# Editing a minibinder against a ribonuclease P protein

The target is the protein component of ribonuclease P, the enzyme that trims the 5′ leader from precursor tRNA, here from Sphingobacteriaceae. Its binding site spans strands, loops and helices, with lysines and arginines lying alongside aromatic and aliphatic side chains.

Target sequence: MNTFHKEERLCSRKYLDLLFKNGSSFLLYPFRISYLFVPEAAAFPAQIVINVAKKRYKRAVDRNLLKRRTREVYRLHKQEFLYQHLAQPDRQLLLAVQFVGKQKYAFPFLEKKLCAALKKLTTSLEDVQGS

Starting binder, 79 residues: GRYSRRELDRLVDRHEDVLYDFLHIEAPEPAVSEALRERYFRRAERAARGVGELLALHPGDRKVRMVHRELREALAEAQ

Folding the sequences together gives this model.
Amino acid sequence: MNTFHKEERLCSRKYLDLLFKNGSSFLLYPFRISYLFVPEAAAFPAQIVINVAKKRYKRAVDRNLLKRRTREVYRLHKQEFLYQHLAQPDRQLLLAVQFVGKQKYAFPFLEKKLCAALKKLTTSLEDVQGS
Amino acid sequence: GRYSRRELDRLVDRHEDVLYDFLHIEAPEPAVSEALRERYFRRAERAARGVGELLALHPGDRKVRMVHRELREALAEAQ
Repeated sequence: MNTFHKEERLCSRKYLDLLFKNGSSFLLYPFRISYLFVPEAAAFPAQIVINVAKKRYKRAVDRNLLKRRTREVYRLHKQEFLYQHLAQPDRQLLLAVQFVGKQKYAFPFLEKKLCAALKKLTTSLEDVQGS
Repeated sequence: GRYSRRELDRLVDRHEDVLYDFLHIEAPEPAVSEALRERYFRRAERAARGVGELLALHPGDRKVRMVHRELREALAEAQ
């Protein structure tokens, strides 16, 4: 069953500040991905925030539509494309997904691109040399 | 530097918008004419030079560095 619990939502101001100040990022149009590991033992391997900038979509209905579509893609694919590659119980991934697209793309396009972005993210995590 | 925070934000945002226009025409529409693709590529090249000049004046600015890198990567990938 594909779920999305409250604990998977990135809401902490402290963690958001850390993510945007210290995190790594890349662009895979129409998404910008920002990410950072923090020392956190939690029930879920990641916390996510999904944003659509008001300067690009002035109507709340449009921003909410894009957020809902993006969240649904994440909910359906996070296990296969992200969670199964996160195997460190003492760390949690902070993840920001910003939609920067020039139009309100339909669900299949968003699905293709977000899955590709999650694959690129896990490839980047595998390249990290660490203890 | 040469630009105020407000002026720098405005100029960087403009170049970022050119990047997104270029990436939009590269998205799933393979029917885009070669002339249109070339026009947007040249616009992106000009934006990369413009944000490069901003980077020279504001080398510590995080957004300028990010947008410059993203423009350079997008242009390289499209060649």

The binder meets the site mainly through helices 1 and 3. Nothing here has been assayed: structures and effects on binding are all computed predictions. Each variant is compared with the parent, meaning the best design so far.

## H24E

Should the H24E variant be considered a downgrade from the parent?

Result: Yes, it is a predicted downgrade. In helix 1, the binder's His24 rests against the target's Tyr29, Lys102, Gln103 and Tyr105, and hydrogen-bonds to Tyr105. With glutamate, no reliable complex emerges. A negative charge near Lys102 apparently cannot replace the ring's packing, and His24 stays.

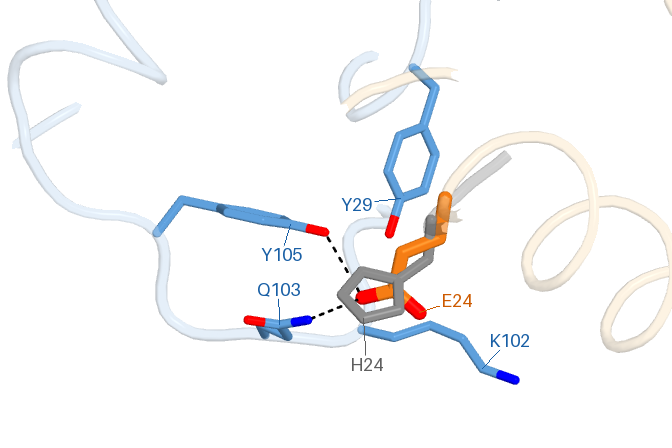
H24E, with the old side chain in gray, the new one in orange, and target residues Tyr29, Lys102, Gln103 and Tyr105 in blue. In every panel, a dashed line is a polar contact in that particular model; the discussion ignores those that don't recur across predictions.

## D21K and P28F

Would you keep the variant with D21K and P28F or drop it?

Result: Drop it; predicted binding suffers greatly. The parent's Asp21, in helix 1, forms a salt bridge with target Lys102, while its loop residue Pro28 lies against target Phe109. The variant cannot be placed with confidence. Charge repulsion, crowding by the new ring, or both could be responsible.

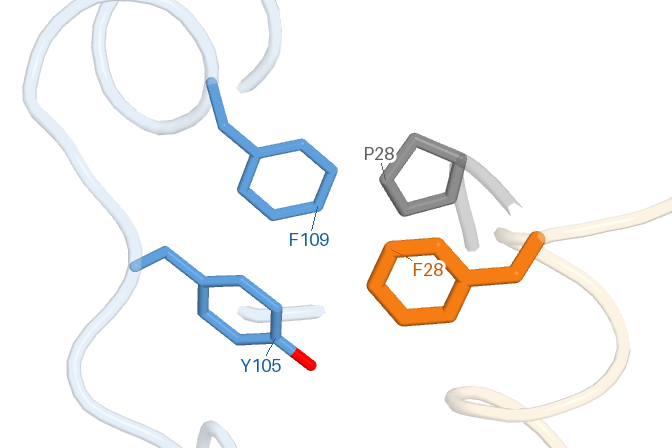
P28F beside target residues Tyr105 and Phe109.

## M66L

Suppose you are deciding whether to order the M66L variant. Does it bind better or worse than the parent?

Result: Neither; it is predicted to bind about the same. The binder's Met66, in helix 3, leans on target Arg32, whereas leucine only grazes Arg32 and Ser25. The methionine's packing therefore seems to contribute little. The parent is unchanged.

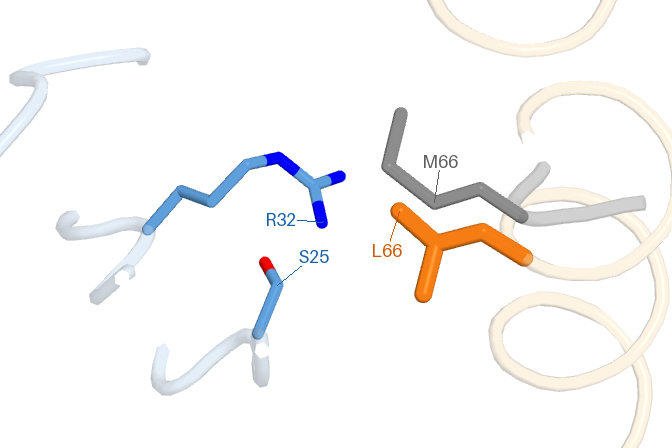
M66L with target residues Ser25 and Arg32.

## A27L

Is A27L likely to hurt the interaction with the target?

Result: Yes, it is predicted to hurt badly. The binder's Ala27 sits at the end of helix 1 against target Phe109, and with leucine there is no dependable bound arrangement. Leucine often suits an aromatic neighbor, but this spot may lack the room. The edit is dropped.

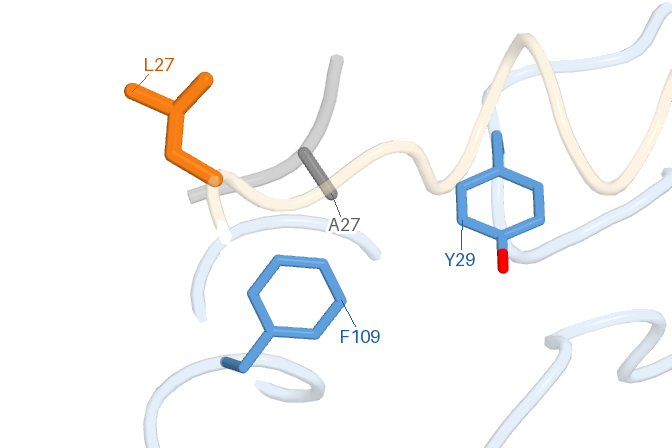
A27L near target residues Tyr29 and Phe109.

## H24Y and A27F

Does the variant with H24Y and A27F still hold onto the target as well as before?

Result: No, its modelled hold is far weaker, and its placement is uncertain. It replaces both the histidine that hydrogen-bonds to target Tyr105 and the alanine beside target Phe109. Two larger side chains a helical turn apart may overcrowd the interface, though their effects cannot be separated. Neither is kept.

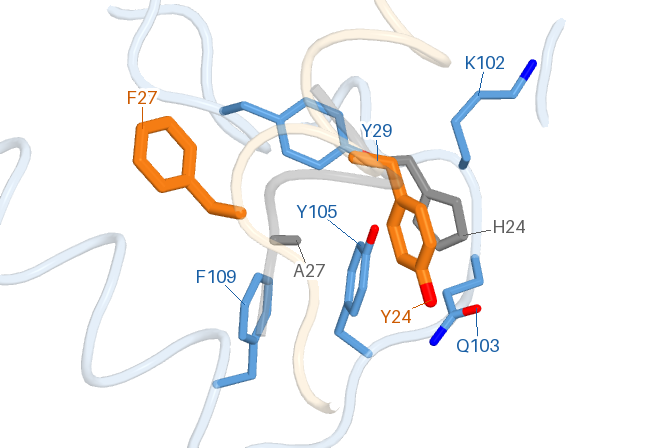
H24Y and A27F among target residues Tyr29, Lys102, Gln103, Tyr105 and Phe109.

## A27S

Does A27S count as a downgrade from the parent?

Result: No, it is a predicted upgrade, and this variant becomes the parent. The binder's Ser27 lies against target Phe109 just as alanine does. Serine's small size fits the idea that space is tight here, but the contacts do not explain its advantage over alanine.

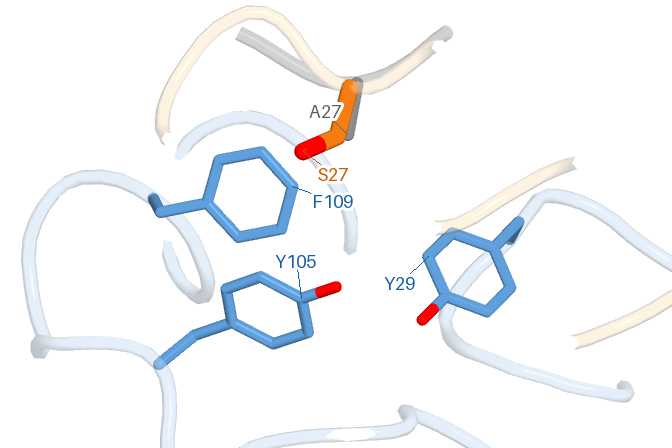
A27S with target residues Tyr29, Tyr105 and Phe109.

## D17G

Would you keep the D17G variant or drop it?

Result: Drop it; computed binding suffers. The parent's Asp17, in helix 1, forms salt bridges with target Arg56 and Lys102, while glycine makes no lasting contact. Elsewhere, binder Leu23 gains contact with target Leu27, and binder Ser27 loses target Phe109. The missing charge probably matters, and glycine may also loosen the helix.

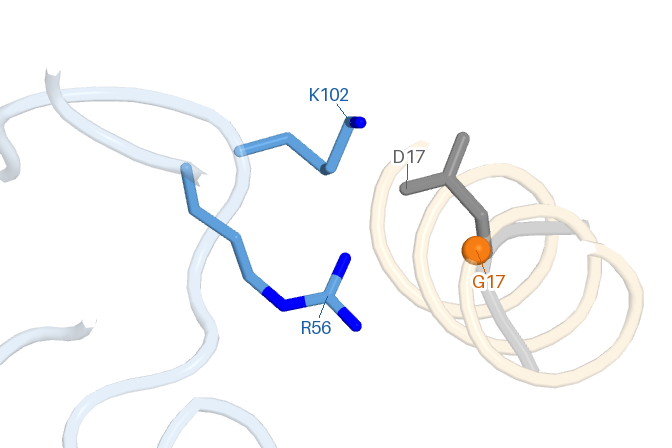
D17G beside target residues Arg56 and Lys102.

## L19M

You are thinking of ordering the L19M variant. Does it bind better or worse than the parent?

Result: Much worse; predicted binding drops sharply. The binder's Leu19, in helix 1, only brushes target Leu27, and methionine finds no consistent partner. Yet the binder shifts, losing the salt bridges from its Asp13 and Glu16 to target Lys55 and Arg56, respectively, and the contact between its Ser27 and target Phe109. Leu19 may help position the helix, and it stays.

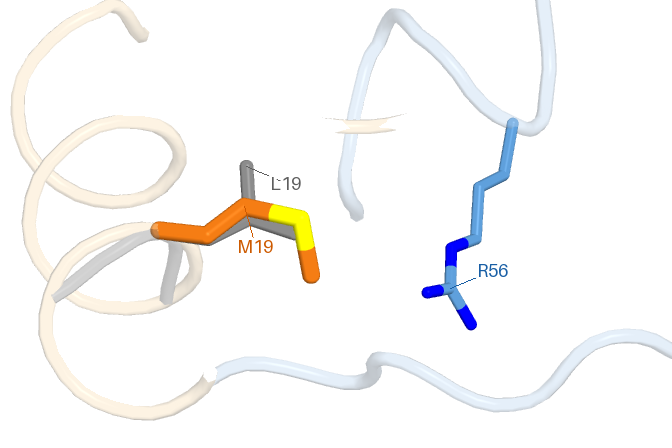
L19M with target residue Arg56.

## L19Q

Could you say whether L19Q is likely to hurt the interaction?

Result: Yes, a large loss is predicted. With glutamine in place of the leucine that skims target Leu27, the binder has no convincing docked position. The polar amide may disturb hydrophobic packing that seats helix 1. Again a lightly contacting residue seems to matter, and the edit is set aside.

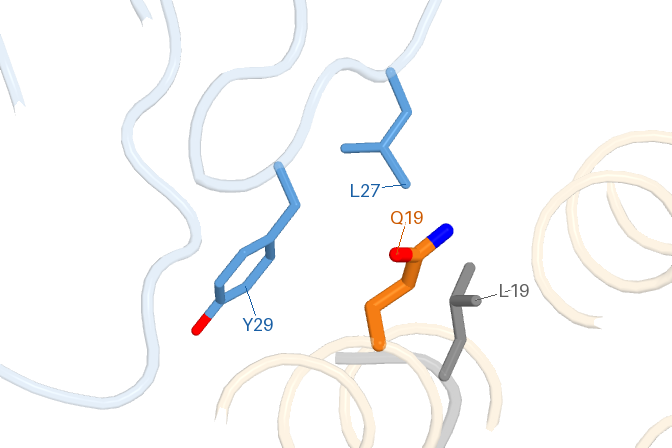
L19Q near target residues Leu27 and Tyr29.

## E16P and Y20V

With E16P and Y20V, does the binder hold on as well as before?

Result: No, it is expected to hold on far less well. The parent's Glu16 pairs with target Arg32 and Arg56. Its Tyr20 hydrogen-bonds to Arg32 and lies against target Leu27, Tyr29, Arg56, Val100 and Lys102. The variant yields no trustworthy complex and is dropped. Proline removes a charge and may kink helix 1, while valine is short and favors helices only weakly, so either edit could contribute.

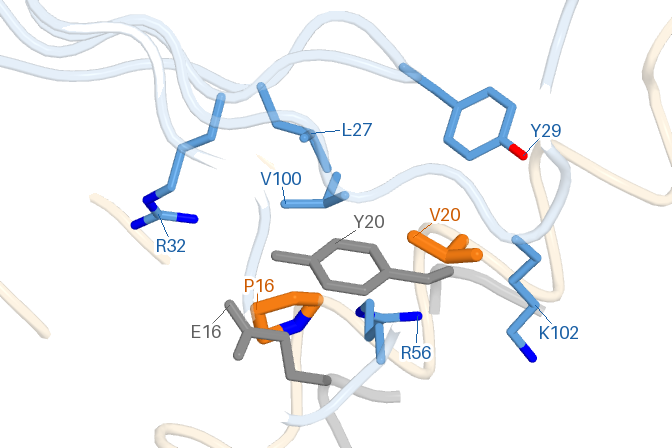
E16P and Y20V among target residues Leu27, Tyr29, Arg32, Arg56, Val100 and Lys102.

## Y20L

Should we regard the Y20L variant as a downgrade?

Result: No, it is a computed upgrade and becomes the parent. The binder's Leu20 keeps tyrosine's contacts with target Tyr29, Val100 and Lys102, giving up Leu27, Arg56 and the hydrogen bond to Arg32. Meanwhile binder Glu16 gains a salt bridge to target Lys55, binder Leu23 reaches target Leu27, and binder Arg69 hydrogen-bonds to the backbone of target Ser25. A compact, helix-friendly hydrophobic residue may let the surrounding interface settle better.

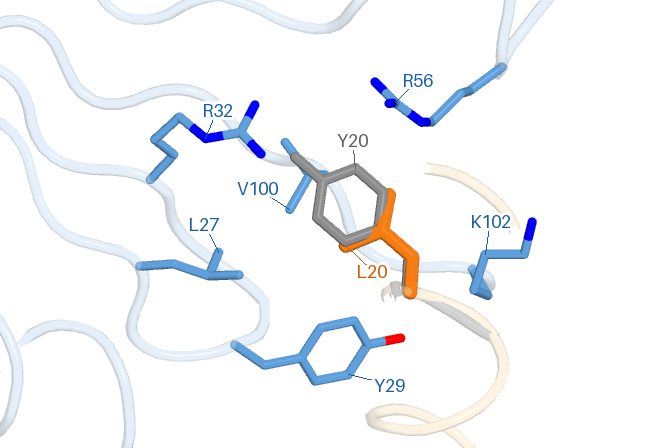
Y20L among target residues Leu27, Tyr29, Arg32, Arg56, Val100 and Lys102.

## D17K and L19Y

Would you keep or drop the variant carrying D17K and L19Y?

Result: Drop it; modelled binding suffers severely. In this parent, Asp17 only lightly meets target Arg56 and Lys102, and lysine just brushes Arg56. Binder residue 19 rests on target Leu27 as either leucine or tyrosine.

The binder's Glu70 gains a hydrogen bond to target Ser25, and its Glu77 a salt bridge to target Lys120. However, its Glu16, Leu20 and Met66 lose target Lys55, Lys102 and Arg32, respectively. Either a positive charge facing basic residues or the bulkier ring might cause this rearrangement.

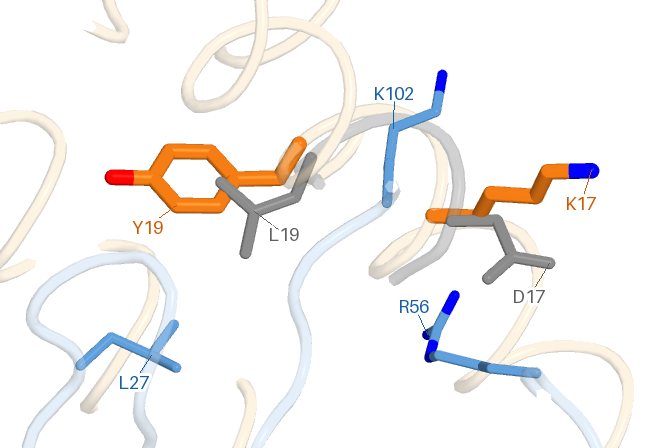
D17K and L19Y with target residues Leu27, Arg56 and Lys102.

## P28K and M66R

You are weighing an order for the variant with P28K and M66R. Does it bind better or worse than the parent?

Result: Far better; predicted binding improves greatly, and both edits pass into the new parent. Binder loop residue 28 has no persistent target contact as either proline or lysine. Binder Arg66 lies against target Arg32 as methionine does, despite bringing like charges together. Binder Ser27 gains contact with target Tyr29, while binder Glu16 loses its bridge to target Lys55. These changes do not explain so large a gain, and neither edit can be credited alone.

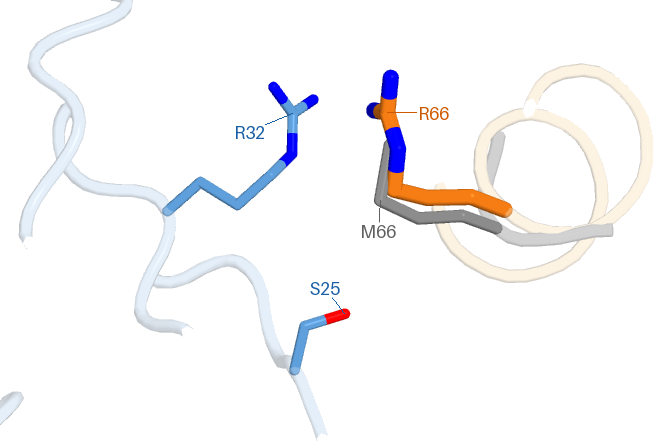
M66R beside target residues Ser25 and Arg32.

## E70R

Is E70R likely to harm the interaction with the target?

Result: Yes, the predicted harm is large. The binder's Glu70, in helix 3, touches target Leu27 and forms a salt bridge with target Arg32. With arginine, no clear binding mode is found. The reversal probably turns attraction into repulsion, especially with binder Arg66 already near Arg32. Glu70 stays.

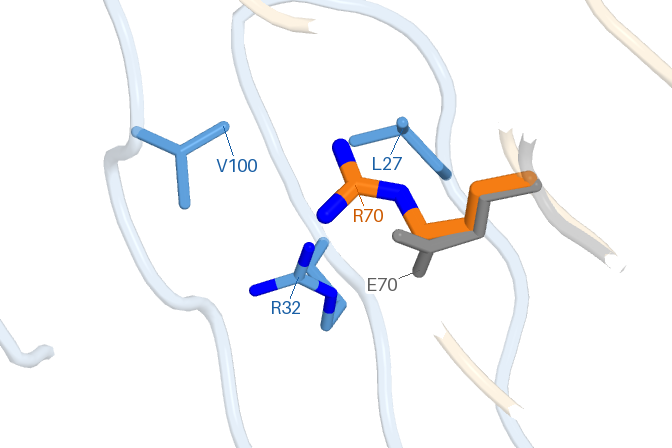
E70R with target residues Leu27, Arg32 and Val100.

## H24V and R62T

Does the variant with H24V and R62T grip the target as well as the parent?

Result: No, its predicted grip is much weaker, and its position is unresolved. Valine cannot reproduce the hydrogen bond from binder His24 to target Tyr105, and lacks the ring that meets Tyr29, Lys102 and Gln103. In helix 3, binder Arg62 rests on target Lys21 and hydrogen-bonds to the backbone of Phe20 and Lys21, probably beyond threonine's reach. Either loss could matter, and both edits are dropped.

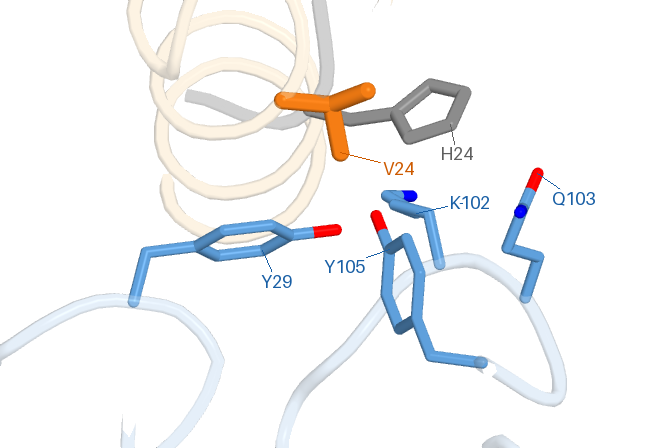
H24V among target residues Tyr29, Lys102, Gln103 and Tyr105.

## R69N

Is the R69N variant a downgrade from the parent?

Result: No, the prediction is essentially a lateral move. The binder's Arg69, in helix 3, hydrogen-bonds to target Ser25, whereas the shorter asparagine has no regular contact. That bond appears dispensable, but with no gain the parent stands.

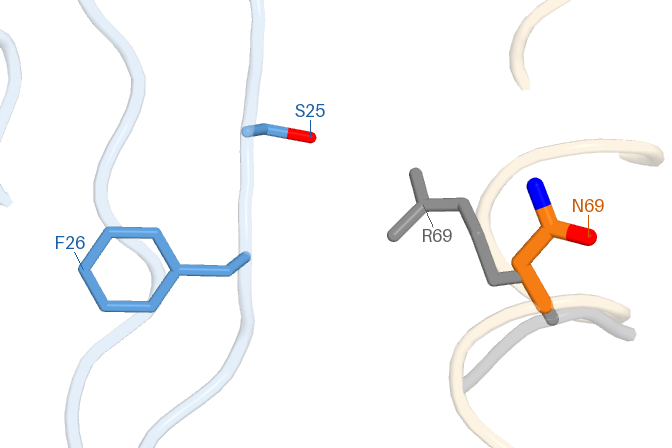
R69N near target residues Ser25 and Phe26.

## What this target wants from a binder

The best design carries Y20L, A27S, P28K and M66R, and is predicted to bind far better than the start, with a confidently modelled interface.

Final sequence: GRYSRRELDRLVDRHEDVLLDFLHIESKEPAVSEALRERYFRRAERAARGVGELLALHPGDRKVRRVHRELREALAEAQ

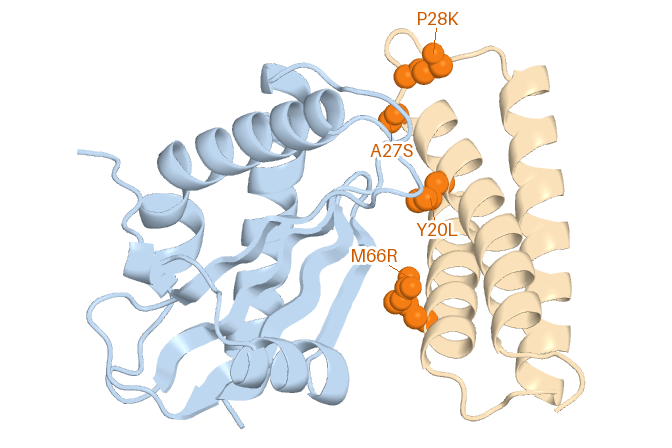
The whole final complex, with the target in pale blue, the binder in pale orange, and side chains that differ from the start as orange spheres.

The predictions favor acidic side chains facing the target's basic ones. Binder Asp13 pairs with target Lys55, Glu16 with Arg32 and Arg56, Asp17 and Asp21 with Lys102, and Glu70 with Arg32. Single edits support this most directly at binder positions 17 and 70.

Alongside these charges, they favor binder leucines at 19, 20 and 23, together covering target Leu27, Tyr29 and Val100. Binder position 24 does best as histidine, bonded to target Tyr105, and position 27 as a small residue, preferably serine, beside target Phe109. Binder Lys28 and Arg66 are favored as a pair. Binder Arg62 reaches the target's backbone, though its worth is not tested alone, and position 69 tolerates asparagine.

The predictions argue against bulk at binder position 27, replacing Leu19 or His24, and losing the negative charge at 17 or 70. They also suggest keeping glycine and proline out of the middle of helix 1, although those edits remove salt bridges too.